The binder covers a mixed face of its target, the single-stranded DNA-binding protein from Salinibacter ruber. Helix, strand and loop residues all contribute, and greasy side chains sit among charged ones, mostly acidic. The binder is an antibody Fv whose heavy chain (HC) does most of the work, with the light chain (LC) adding contacts through its first CDR loop. Every structure and every outcome described here is calculated, and none has been measured in a laboratory. Residues are numbered sequentially along each chain shown, not by an antibody scheme.

Target sequence: MPNRSINRNTFIGNLGDTPELTRVSENSVVCNFPLALDDSYEKNGETVEQTVWVEIEAWGKLGEICEQYLDRGSQVYIEGKLVSSTWEDEHGQTRKDLSVRAQEVQFLDSPGDAGGDGAMRQSDPAPEPTSQASGGQDDTFEPDDDLPF

Starting binder sequence: VH: QVQLVQSGGEVKKPGASVKVSCKASGYTFRNYAISWVRQAPGQGLEWMGWIIPIRGRTKYAQKVQGRVSMTIDTHTSTANMELRSLRSDDTAVYYCAKESFTLTVDADYLGLDVWGQGTTVTVSS VL: DVVMTQSPLSLPVTLGQPASISCRSSQSLLNSIRYNALSWFQQRPGQSPRRLIYKISSRASGVPDRFSGSGSGTDFTLKISRVEAEDVGVYYCMQNVQYPYTFGGGTKVEIK

The predicted pose of the binder on its target:
């Protein structure tokens, strides 16, 4: 009875940027990186390209190994749990971030890194902090708007 | 099944350079660092540094910093170590060794799990 | 650098008797996320080193169960419960908790 929820998430995707290792305390480190998930679909016979960005956090030795071995474009399998953090911005507003805390990682970069193909197709970082629409009326989505997916 | 096979022994004069190669097989070469460790005659083991094949990222022991270069040839799954400005106290057997680890929340560093056969480098005038 | 000090330097043992090898670090390894990155290697005469123990106490594949490791912090021990003729060689501890990786000075096990 200690656990009444299921919080298990699995992904295969490509790193959108170089992993970043941060020391949180003397004996604690965390590695953060954005993961691109291909979410393209067909509509009216045409491919609509779409990417879902997931922030990954890997703690401790796992995080240290990830920082040492991964780079922008690396393909990985991630198994982990959704976690949230709450913080207050410069205007006193409560903000909430979601990330996935990795519980298992597998390096999936194919022999294509050595001269083949198909290693990765995504190089852009997560758009959240840098692609915010300014002054947009029709470009702005509210949390309670319906999304096409 | 995992194997590291090193190049043959060499005799060098002081001031020369030596390049030792280490060919890996039986595992995904790019996923694990190769460490280099040397052993002078009748002495213990000395870690020289490592290289991570994916990124070519290196870490060198301070004692050999500035004289050592480690490189990777991914097409041949080969790690190379070059030691320059050789001195008589560089006479040793040079080993390559595969680093090992696990990738879970209980991730751990598992040490140097597979070693090459060693390459004897003799520096004499 | 973390200095790993092994004792004894030489260990003559009668076949079938136990052997114990000590390895002590110059500073505690507990103040690192890598706190348990302590390995033991066997180097038989004329051979390259072979990993026996990793993570202080885990036996490598193919290593007989007469080998065991223990310890924490600064003090680590390798035990051989019953020494066999094939156990002759030099034994090294290694820490890869901090850079540079460092080895103990070695313990030569001999049959007397």
């Amino acid at each position: 009875m200690p656990n009444r929820s299921i919080n298990r998430n699995t992904f295969i995707g490509n790193l959108g940027d170089t992993p970043e290792l941060t020391r949180v305390s003397e004996n604690s480190v965390v590695c953060n990186f954005p993961l691109a998930l291909d979410d393209s679909y067909e509509k009216n016979g045409e491919t609509v390209e779409q990417t879902v960005w997931v922030e990954i956090e890997a703690w401790g030795k796992l995080g240290e190994i990830c920082e040492q071995y991964l780079d922008r474009g690396s393909q990985v399998y991630i198994e982990g749990k959704l976690v949230s953090s709450t913080w207050e911005d410069e205007h006193g507003q409560t903000r909430k971030d979601l990330s996935v805390r990795a519980q298992e990682v597998q390096f999936l970069d194919s022999p294509g890194d050595a001269g083949g193909d198909g290693a990765m197709r995504q190089s852009d970082p997560a758009p959240e902090p840098t692609s915010q629409a300014s002054g947009g009326q029709d470009d702005t989505f509210e949390p309670d708007d319906d999304l096409p997916f | 099944q995992v194997q590291l096979v090193q190049s043959g022994g060499e005799v060098k004069k002081p001031g020369a350079s030596v390049k030792v190669s280490c060919k890996a097989s039986g595992y995904t070469f790019r996923n694990y660092a190769i460490s280099w460790v040397r052993q002078a005659p009748g002495q213990g083991l000395e870690w020289m540094g490592w290289i991570i094949p994916i990124r070519g990222r290196t870490k060198y022991a301070q004692k050999v910093q500035g004289r050592v270069s480690m490189t990777i040839d991914t097409h041949t799954s080969t790690a190379n170590m070059e030691l320059r400005s050789l001195r008589s106290d560089d006479t040793a057997v040079y080993y390559c060794a595969k680093e090992s680890f696990t990738l879970t929340v209980d991730a751990d560093y598992l040490g140097l799990d597979v070693w090459g056969q060693g390459t004897t480098v003799t520096v004499s005038s | 650098d973390v200095v790993m000090t092994q004792s004894p330097l030489s260990l003559p043992v009668t076949l079938g008797q136990p052997a114990s090898i000590s390895c002590r670090s110059s500073q505690s390894l507990l103040n690192s996320i890598r706190y348990n990155a302590l390995s033991w290697f066997q180097q038989r005469p004329g051979q390259s080193p072979r990993r026996l123990i990793y993570k202080i106490s885990s036996r490598a594949s193919g290593v007989p169960d007469r080998f065991s490791g223990s310890g924490s912090g600064t003090d680590f021990t390798l035990k051989i419960s019953r020494v066999e003729a094939e156990d002759v060689g030099v034994y090294y501890c290694m820490q890869n908790v901090q850079y540079p990786y460092t080895f103990g000075g070695g313990t030569k096990v001999e049959i007397k």

In the starting model, HC Phe101 and Leu103 cover the greasy centre of the site: target Leu62, Ile65, Tyr69, Val105 and Phe107. Around them, HC Arg57 pairs with target Glu67, HC Asp108 with target Lys61, and LC Arg34 with target Glu64. Each candidate below changes the best design so far, called the parent.

## Candidate 1: HC T104L and LC N31Q

HC Thr104, in CDR-H3, grazes target Leu62, Gln103 and Glu104. LC Asn31, in CDR-L1, lightly meets target Glu26 and Asn27. The mutations replace a small polar residue with a greasy one and lengthen an amide side chain. Predicted binding is essentially unchanged, so the parent stays as it is. HC Leu104 now rests against target Glu104, while neighbouring HC Val105 loses its packing against target Gln103. A greasy side chain probably gains little from an acidic neighbour.

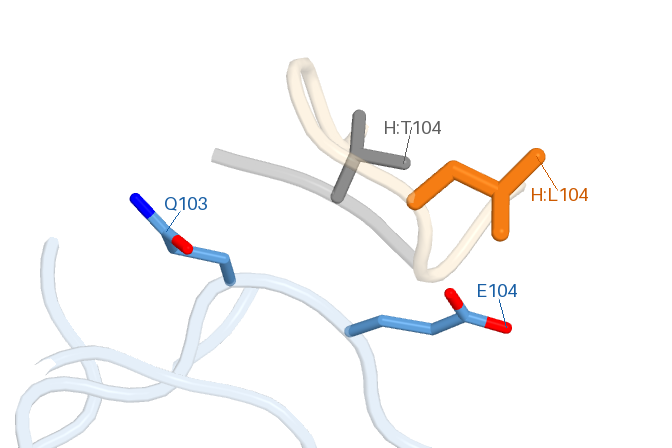
HC T104L near target Gln103 and Glu104, with the old side chain gray, the new one orange and the target's residues blue. Only one of the repeated predictions is pictured each time, with dashes for its possible hydrogen bonds; the text follows the consensus of the predictions, so the two can differ.

## Candidate 2: HC Y32R and LC I33V

HC Tyr32, in CDR-H1, makes slight contact with target Tyr69. LC Ile33, in CDR-L1, packs against target Asn27 and Glu64. One mutation brings in a positive charge; the other trims a greasy side chain. Predicted binding is stronger, and both mutations enter the parent. HC Arg32 forms a salt bridge with target Asp145, which HC Lys98 and Ser100 also reach. LC Val33 lies against target Val29, Gly60, Lys61 and Glu64. Opposite charges may help at HC 32, but the two mutations cannot be separated.

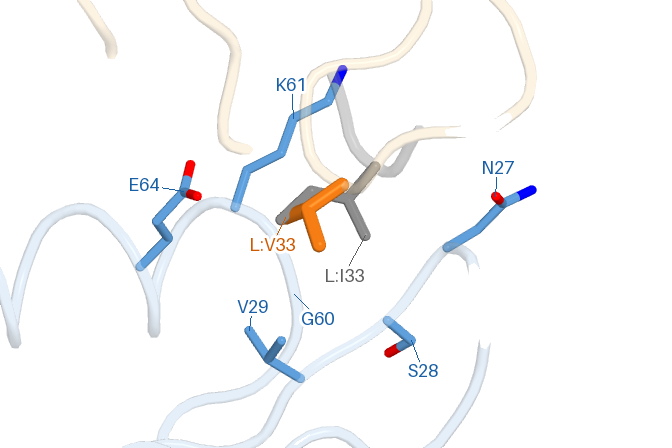
LC I33V among target Asn27, Ser28, Val29, Gly60, Lys61 and Glu64.

## Candidate 3: HC I52F and HC T104L

HC Ile52, in CDR-H2, packs against target Gln68 and Tyr69. HC Thr104 has only light contacts, with target Leu62, Gln103, Glu104 and Asp139. Here T104L returns, alongside a larger aromatic residue at HC 52. This candidate is expected to be a far weaker binder, and the parent is kept. The model gives no reliable placement for the mutant, so its new contacts cannot be read. Since T104L was neutral in the earlier pairing, the extra bulk of Phe52 is the likelier problem, though the parent has changed since then.

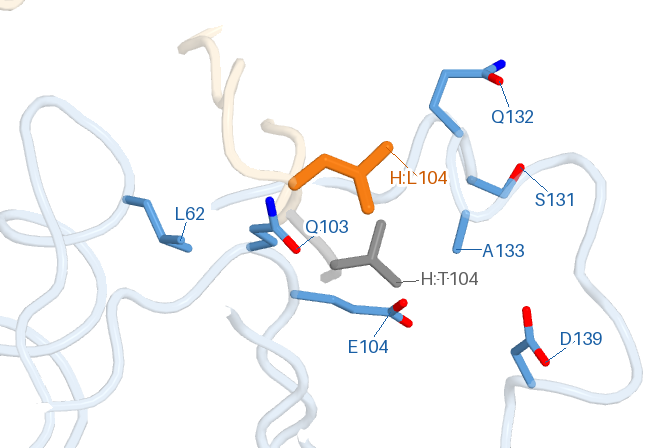
HC T104L with target Leu62, Gln103, Glu104, Ser131, Gln132, Ala133 and Asp139.

## Candidate 4: HC L103F and HC D108V

HC Leu103 packs against target Leu62, Ile65, Val105 and Phe107, and its backbone hydrogen-bonds with that of target Val105. HC Asp108 forms a salt bridge with target Lys61. The mutations enlarge the first residue and remove the charge of the second. The pair is predicted to be severely harmful, and the parent is unchanged. Again the binding pose is unreliable, leaving no new contacts to compare. Losing the negative charge opposite Lys61 probably costs something, but the share owed to each mutation is unknown.

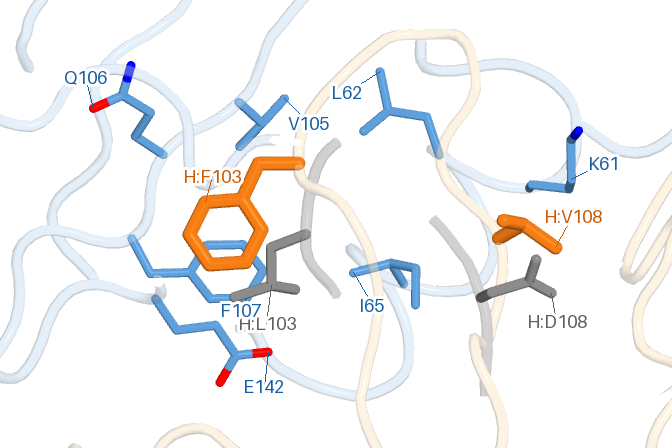
HC L103F and D108V with target Lys61, Leu62, Ile65, Val105, Gln106, Phe107 and Glu142.

## Candidate 5: HC D106L and LC L30Y

HC Asp106, in CDR-H3, lies against target Asp138. LC Leu30 makes a hydrogen bond to target Asn27 through its own backbone. The mutations swap an acid for a greasy residue and a greasy residue for an aromatic one. Predicted binding is weaker, and the parent is retained. HC Leu106 finds no stable partner, while LC Tyr30 keeps the backbone bond. HC Asn31 also loses its hydrogen bond to the backbone of target Phe107. That lost polar contact may contribute, but neither mutation can be singled out.

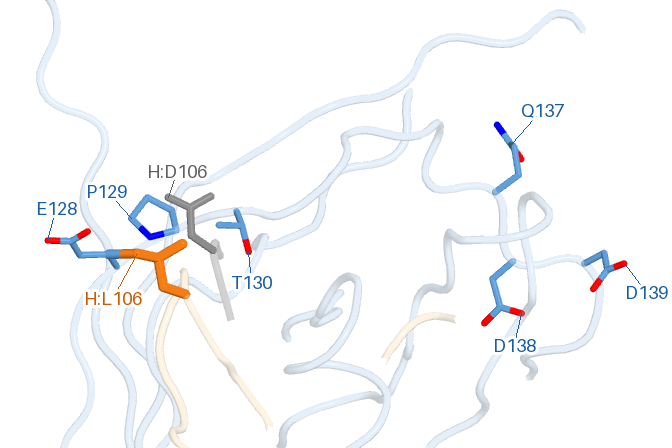
HC D106L with target Glu128, Pro129, Thr130, Gln137, Asp138 and Asp139.

## Candidate 6: HC R30L and HC I54V

HC Arg30, in CDR-H1, touches target Asp109 and Ser110 only lightly, and HC Ile54, in CDR-H2, does much the same with target Tyr69. The first mutation trades a charge for a greasy side chain; the second shortens one. The candidate is predicted to bind more tightly, and both mutations join the parent. HC Leu30 now packs against target Ser110 and Met120, and HC Val54 against target Asp109. The salt bridges from HC Arg32 and Lys98 to target Asp145 disappear, so the predicted gain does not depend on them. Greasy contact with Met120 is a plausible contributor.

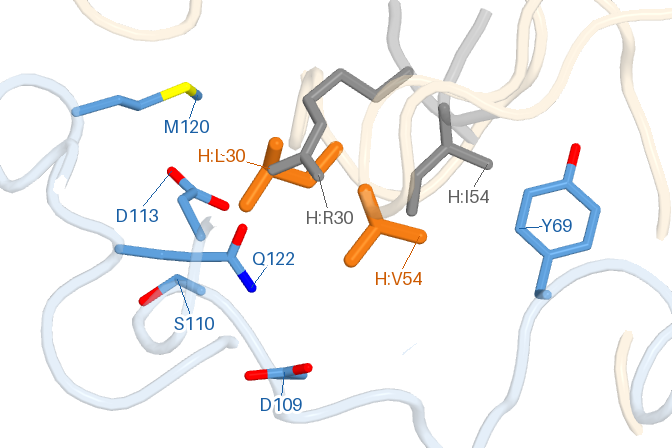
HC R30L and I54V with target Tyr69, Asp109, Ser110, Asp113, Met120 and Gln122.

## Candidate 7: HC N31Y and HC R32Y

HC Asn31 packs against target Phe107 and hydrogen-bonds to its backbone. HC Arg32 now has only a glancing contact with target Tyr69. Both positions become tyrosine, which at HC 32 restores the starting residue. The double mutation is predicted to be harmful, and the parent stands. HC Tyr31 keeps its contacts with Phe107 and adds a hydrogen bond to the backbone of target Asp109, while HC Tyr32 still only brushes Tyr69. These contacts do not explain the loss.

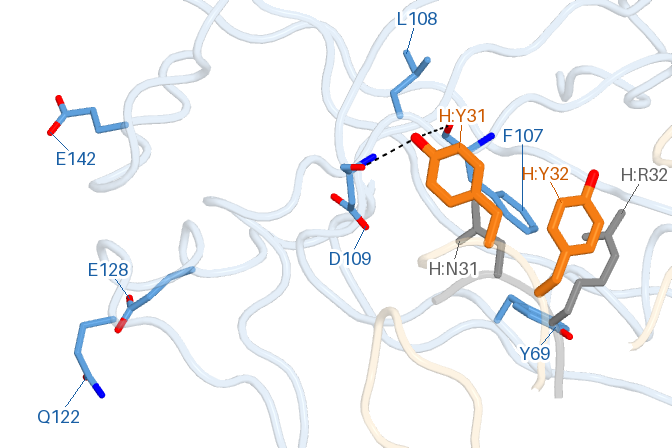
HC N31Y and R32Y with target Tyr69, Phe107, Leu108, Asp109, Gln122, Glu128 and Glu142.

## Candidate 8: HC R55N and LC S32G

HC Arg55, in CDR-H2, packs against target Asp71, hydrogen-bonds to Ser74 and forms a salt bridge with Asp109. LC Ser32 lightly touches target Glu26 and Asn27. The mutations exchange a long charged side chain for a short polar one and remove a small side chain altogether. Predicted binding is stronger, and both mutations are carried forward. HC Asn55 hydrogen-bonds to target Asp71 and to the backbone of Gln68, while LC Gly32 makes a backbone hydrogen bond to Asn27. A short, neutral polar residue seems able to serve at HC 55 without the salt bridge, though LC S32G may share the credit.

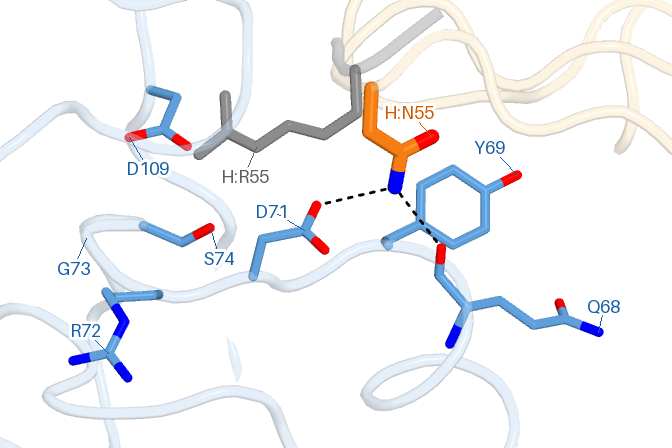
HC R55N with target Gln68, Tyr69, Asp71, Arg72, Gly73, Ser74 and Asp109.

## Candidate 9: HC V54I and HC Y109W

HC Val54 packs against target Tyr69. HC Tyr109, in CDR-H3, packs against target Lys61 and Ile65 and hydrogen-bonds to Glu64. Both mutations add bulk. The result is expected to be a weaker binder, so the parent remains. HC Ile54 has only slight contact with target Tyr69 and Asp109. HC Trp109 keeps the bond to Glu64 and reaches Gln68, but no longer packs against Lys61. The added size may fit less well, at one position or both.

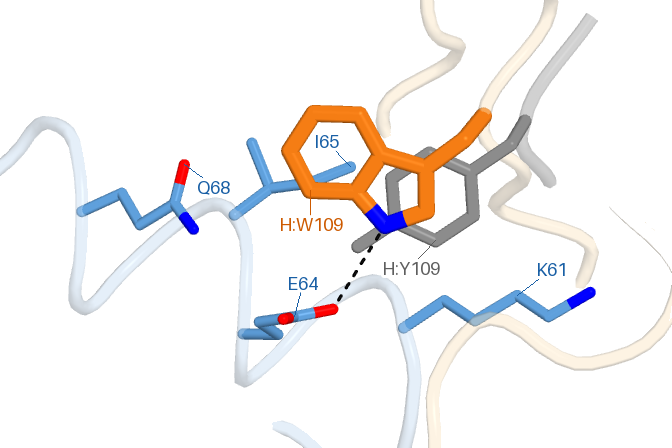
HC Y109W with target Lys61, Glu64, Ile65 and Gln68.

## Candidate 10: HC N55R and HC Y109Q

HC Asn55 hydrogen-bonds to target Asp71 and the backbone of Gln68; HC Tyr109 holds target Lys61, Glu64 and Ile65. The mutations restore arginine at HC 55 and replace the aromatic ring at HC 109 with an amide. Predicted binding is far weaker, and the parent is not altered. HC Arg55 regains its salt bridge with Asp109 and its hydrogen bond to Ser74, but HC Gln109 only skims Lys61 and Ile65. HC Arg57 also loses its salt bridge with Glu67. The missing aromatic surface at HC 109 is a likely part of the cost.

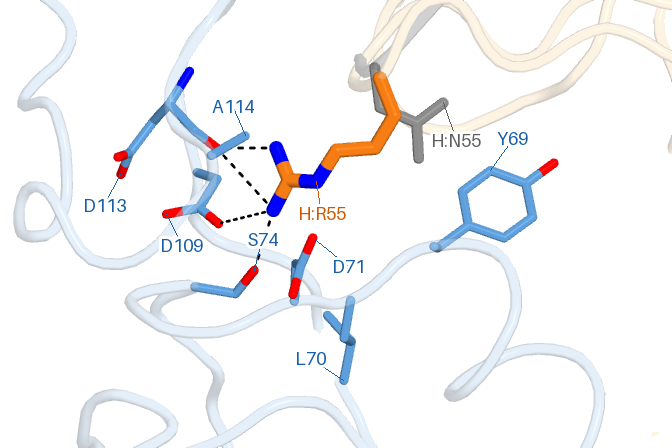
HC N55R with target Tyr69, Leu70, Asp71, Ser74, Asp109, Asp113 and Ala114.

## Candidate 11: HC N31L and LC V33D

HC Asn31 packs against target Phe107 and bonds to its backbone, while LC Val33 packs against target Val29, Lys61 and Glu64. One mutation removes a polar group; the other introduces an acid. Together they are predicted to be severely harmful, and the parent is kept. HC Leu31 still packs against Phe107 but loses the hydrogen bond. LC Asp33 gains a salt bridge with target Arg23, yet sits near the like-charged Glu64. That repulsion and the lost bond are both plausible causes.

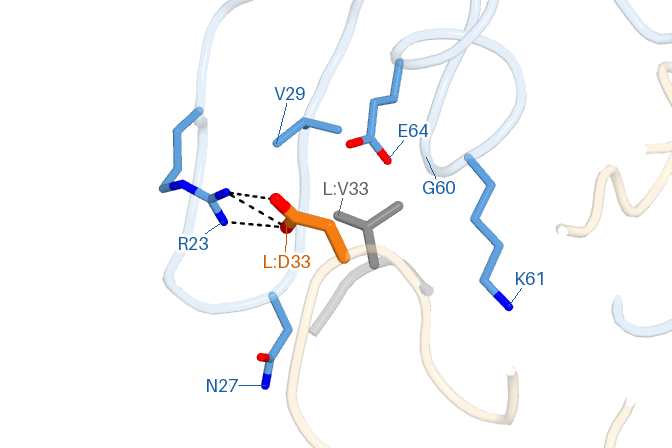
LC V33D with target Arg23, Asn27, Val29, Gly60, Lys61 and Glu64.

## Candidate 12: HC I52H and LC Y35K

HC Ile52 packs against target Gln68 and Tyr69. LC Tyr35 packs against target Lys61 and hydrogen-bonds to it through its own backbone. The mutations put a polar ring at HC 52 and a positive charge at LC 35. The candidate is predicted to bind far more weakly, and the parent carries on unchanged. No dependable pose emerges, so the new contacts stay unknown. A lysine facing Lys61 would probably be repelled, but HC I52H could matter as much.

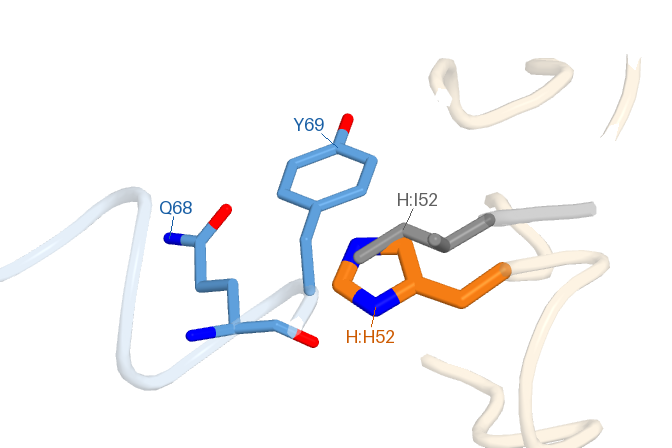
HC I52H with target Gln68 and Tyr69.

## Candidate 13: LC L30S and LC V33W

LC Leu30 makes a backbone hydrogen bond to target Asn27, and LC Val33 packs against target Val29, Lys61 and Glu64. The mutations turn one greasy residue polar and greatly enlarge the other. Predicted binding is weaker, and the parent is preserved. LC Ser30 has no lasting contact. LC Trp33 packs against target Arg23 and Val29 but leaves Lys61 and Glu64. The size of tryptophan may be what displaces it, although the change at LC 30 could also contribute.

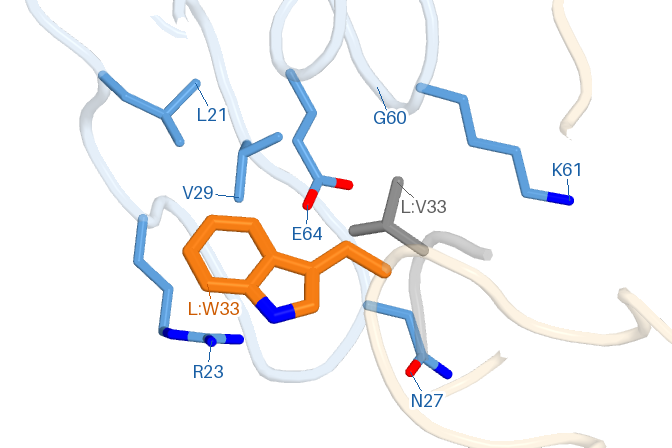
LC V33W with target Leu21, Arg23, Asn27, Val29, Gly60, Lys61 and Glu64.

## Candidate 14: HC V105T and HC A107M

HC Val105 packs against target Gln103 and pairs with it backbone to backbone. HC Ala107 packs against target Lys61 and Leu62. The mutations make the first residue more polar and the second much larger. This double mutant is expected to be a weaker binder, so the parent holds. HC Thr105 keeps both contacts, and HC Met107 adds target Ile65. Meanwhile HC Leu103 loses its packing against Ile65, and HC Asp108 its packing against Lys61. The bulk of Met107 may disturb these neighbours.

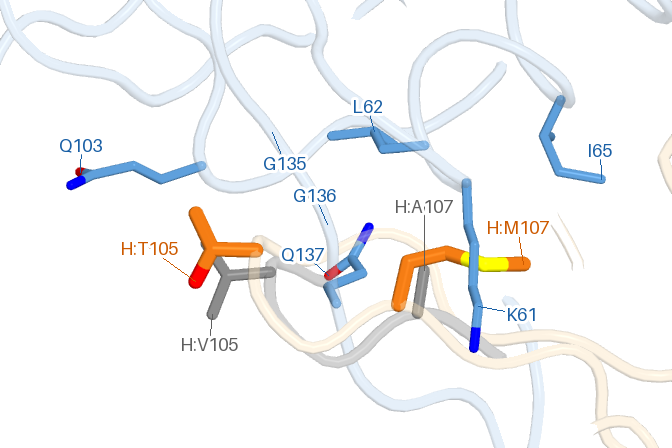
HC A107M and V105T with target Lys61, Leu62, Ile65, Gln103, Gly135, Gly136 and Gln137.

## The best design

The best design is the parent formed at candidate 8. It carries HC R30L, Y32R, I54V and R55N with LC S32G and I33V, and is predicted to bind far more tightly than the starting binder.

Best binder sequence: VH: QVQLVQSGGEVKKPGASVKVSCKASGYTFLNRAISWVRQAPGQGLEWMGWIIPVNGRTKYAQKVQGRVSMTIDTHTSTANMELRSLRSDDTAVYYCAKESFTLTVDADYLGLDVWGQGTTVTVSS VL: DVVMTQSPLSLPVTLGQPASISCRSSQSLLNGVRYNALSWFQQRPGQSPRRLIYKISSRASGVPDRFSGSGSGTDFTLKISRVEAEDVGVYYCMQNVQYPYTFGGGTKVEIK

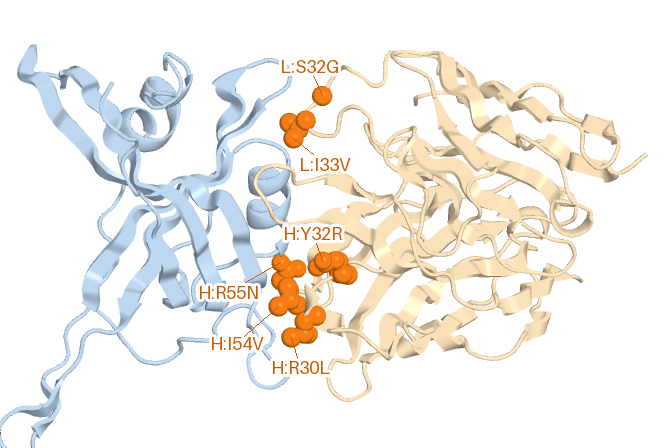
The whole complex, target pale blue and binder pale orange, with side chains that differ from the start shown as orange spheres.

## What this target wants from a binder

The predictions favor a greasy centre on the heavy chain. Phe101 and Leu103 cover target Leu62, Ile65, Val105 and Phe107, while Ile52 rests on Tyr69. Candidates with phenylalanine or histidine at HC 52, or phenylalanine at HC 103, fare far worse, always alongside a second mutation. HC 109 appears to need tyrosine: both tryptophan and glutamine accompany losses.

Around that centre, polar groups should match their partners. HC Arg57 answers target Glu67 and Asp71, HC Asp108 answers Lys61, and LC Arg34 answers Glu64. HC Asn31 reaches the backbone of Phe107, and both replacements there accompany weaker predictions. At HC 55, asparagine is favored over arginine in both directions of exchange, so a salt bridge is not automatically better.

The edges favor modest greasy residues: leucine at HC 30 and valine at HC 54 and LC 33. At LC 33, aspartate and tryptophan both accompany losses. Things to avoid are an acid near Glu64, a positive charge near Lys61, and added bulk in close-fitting spots. Because every candidate combines two mutations, these remain predicted tendencies rather than proven effects of single residues.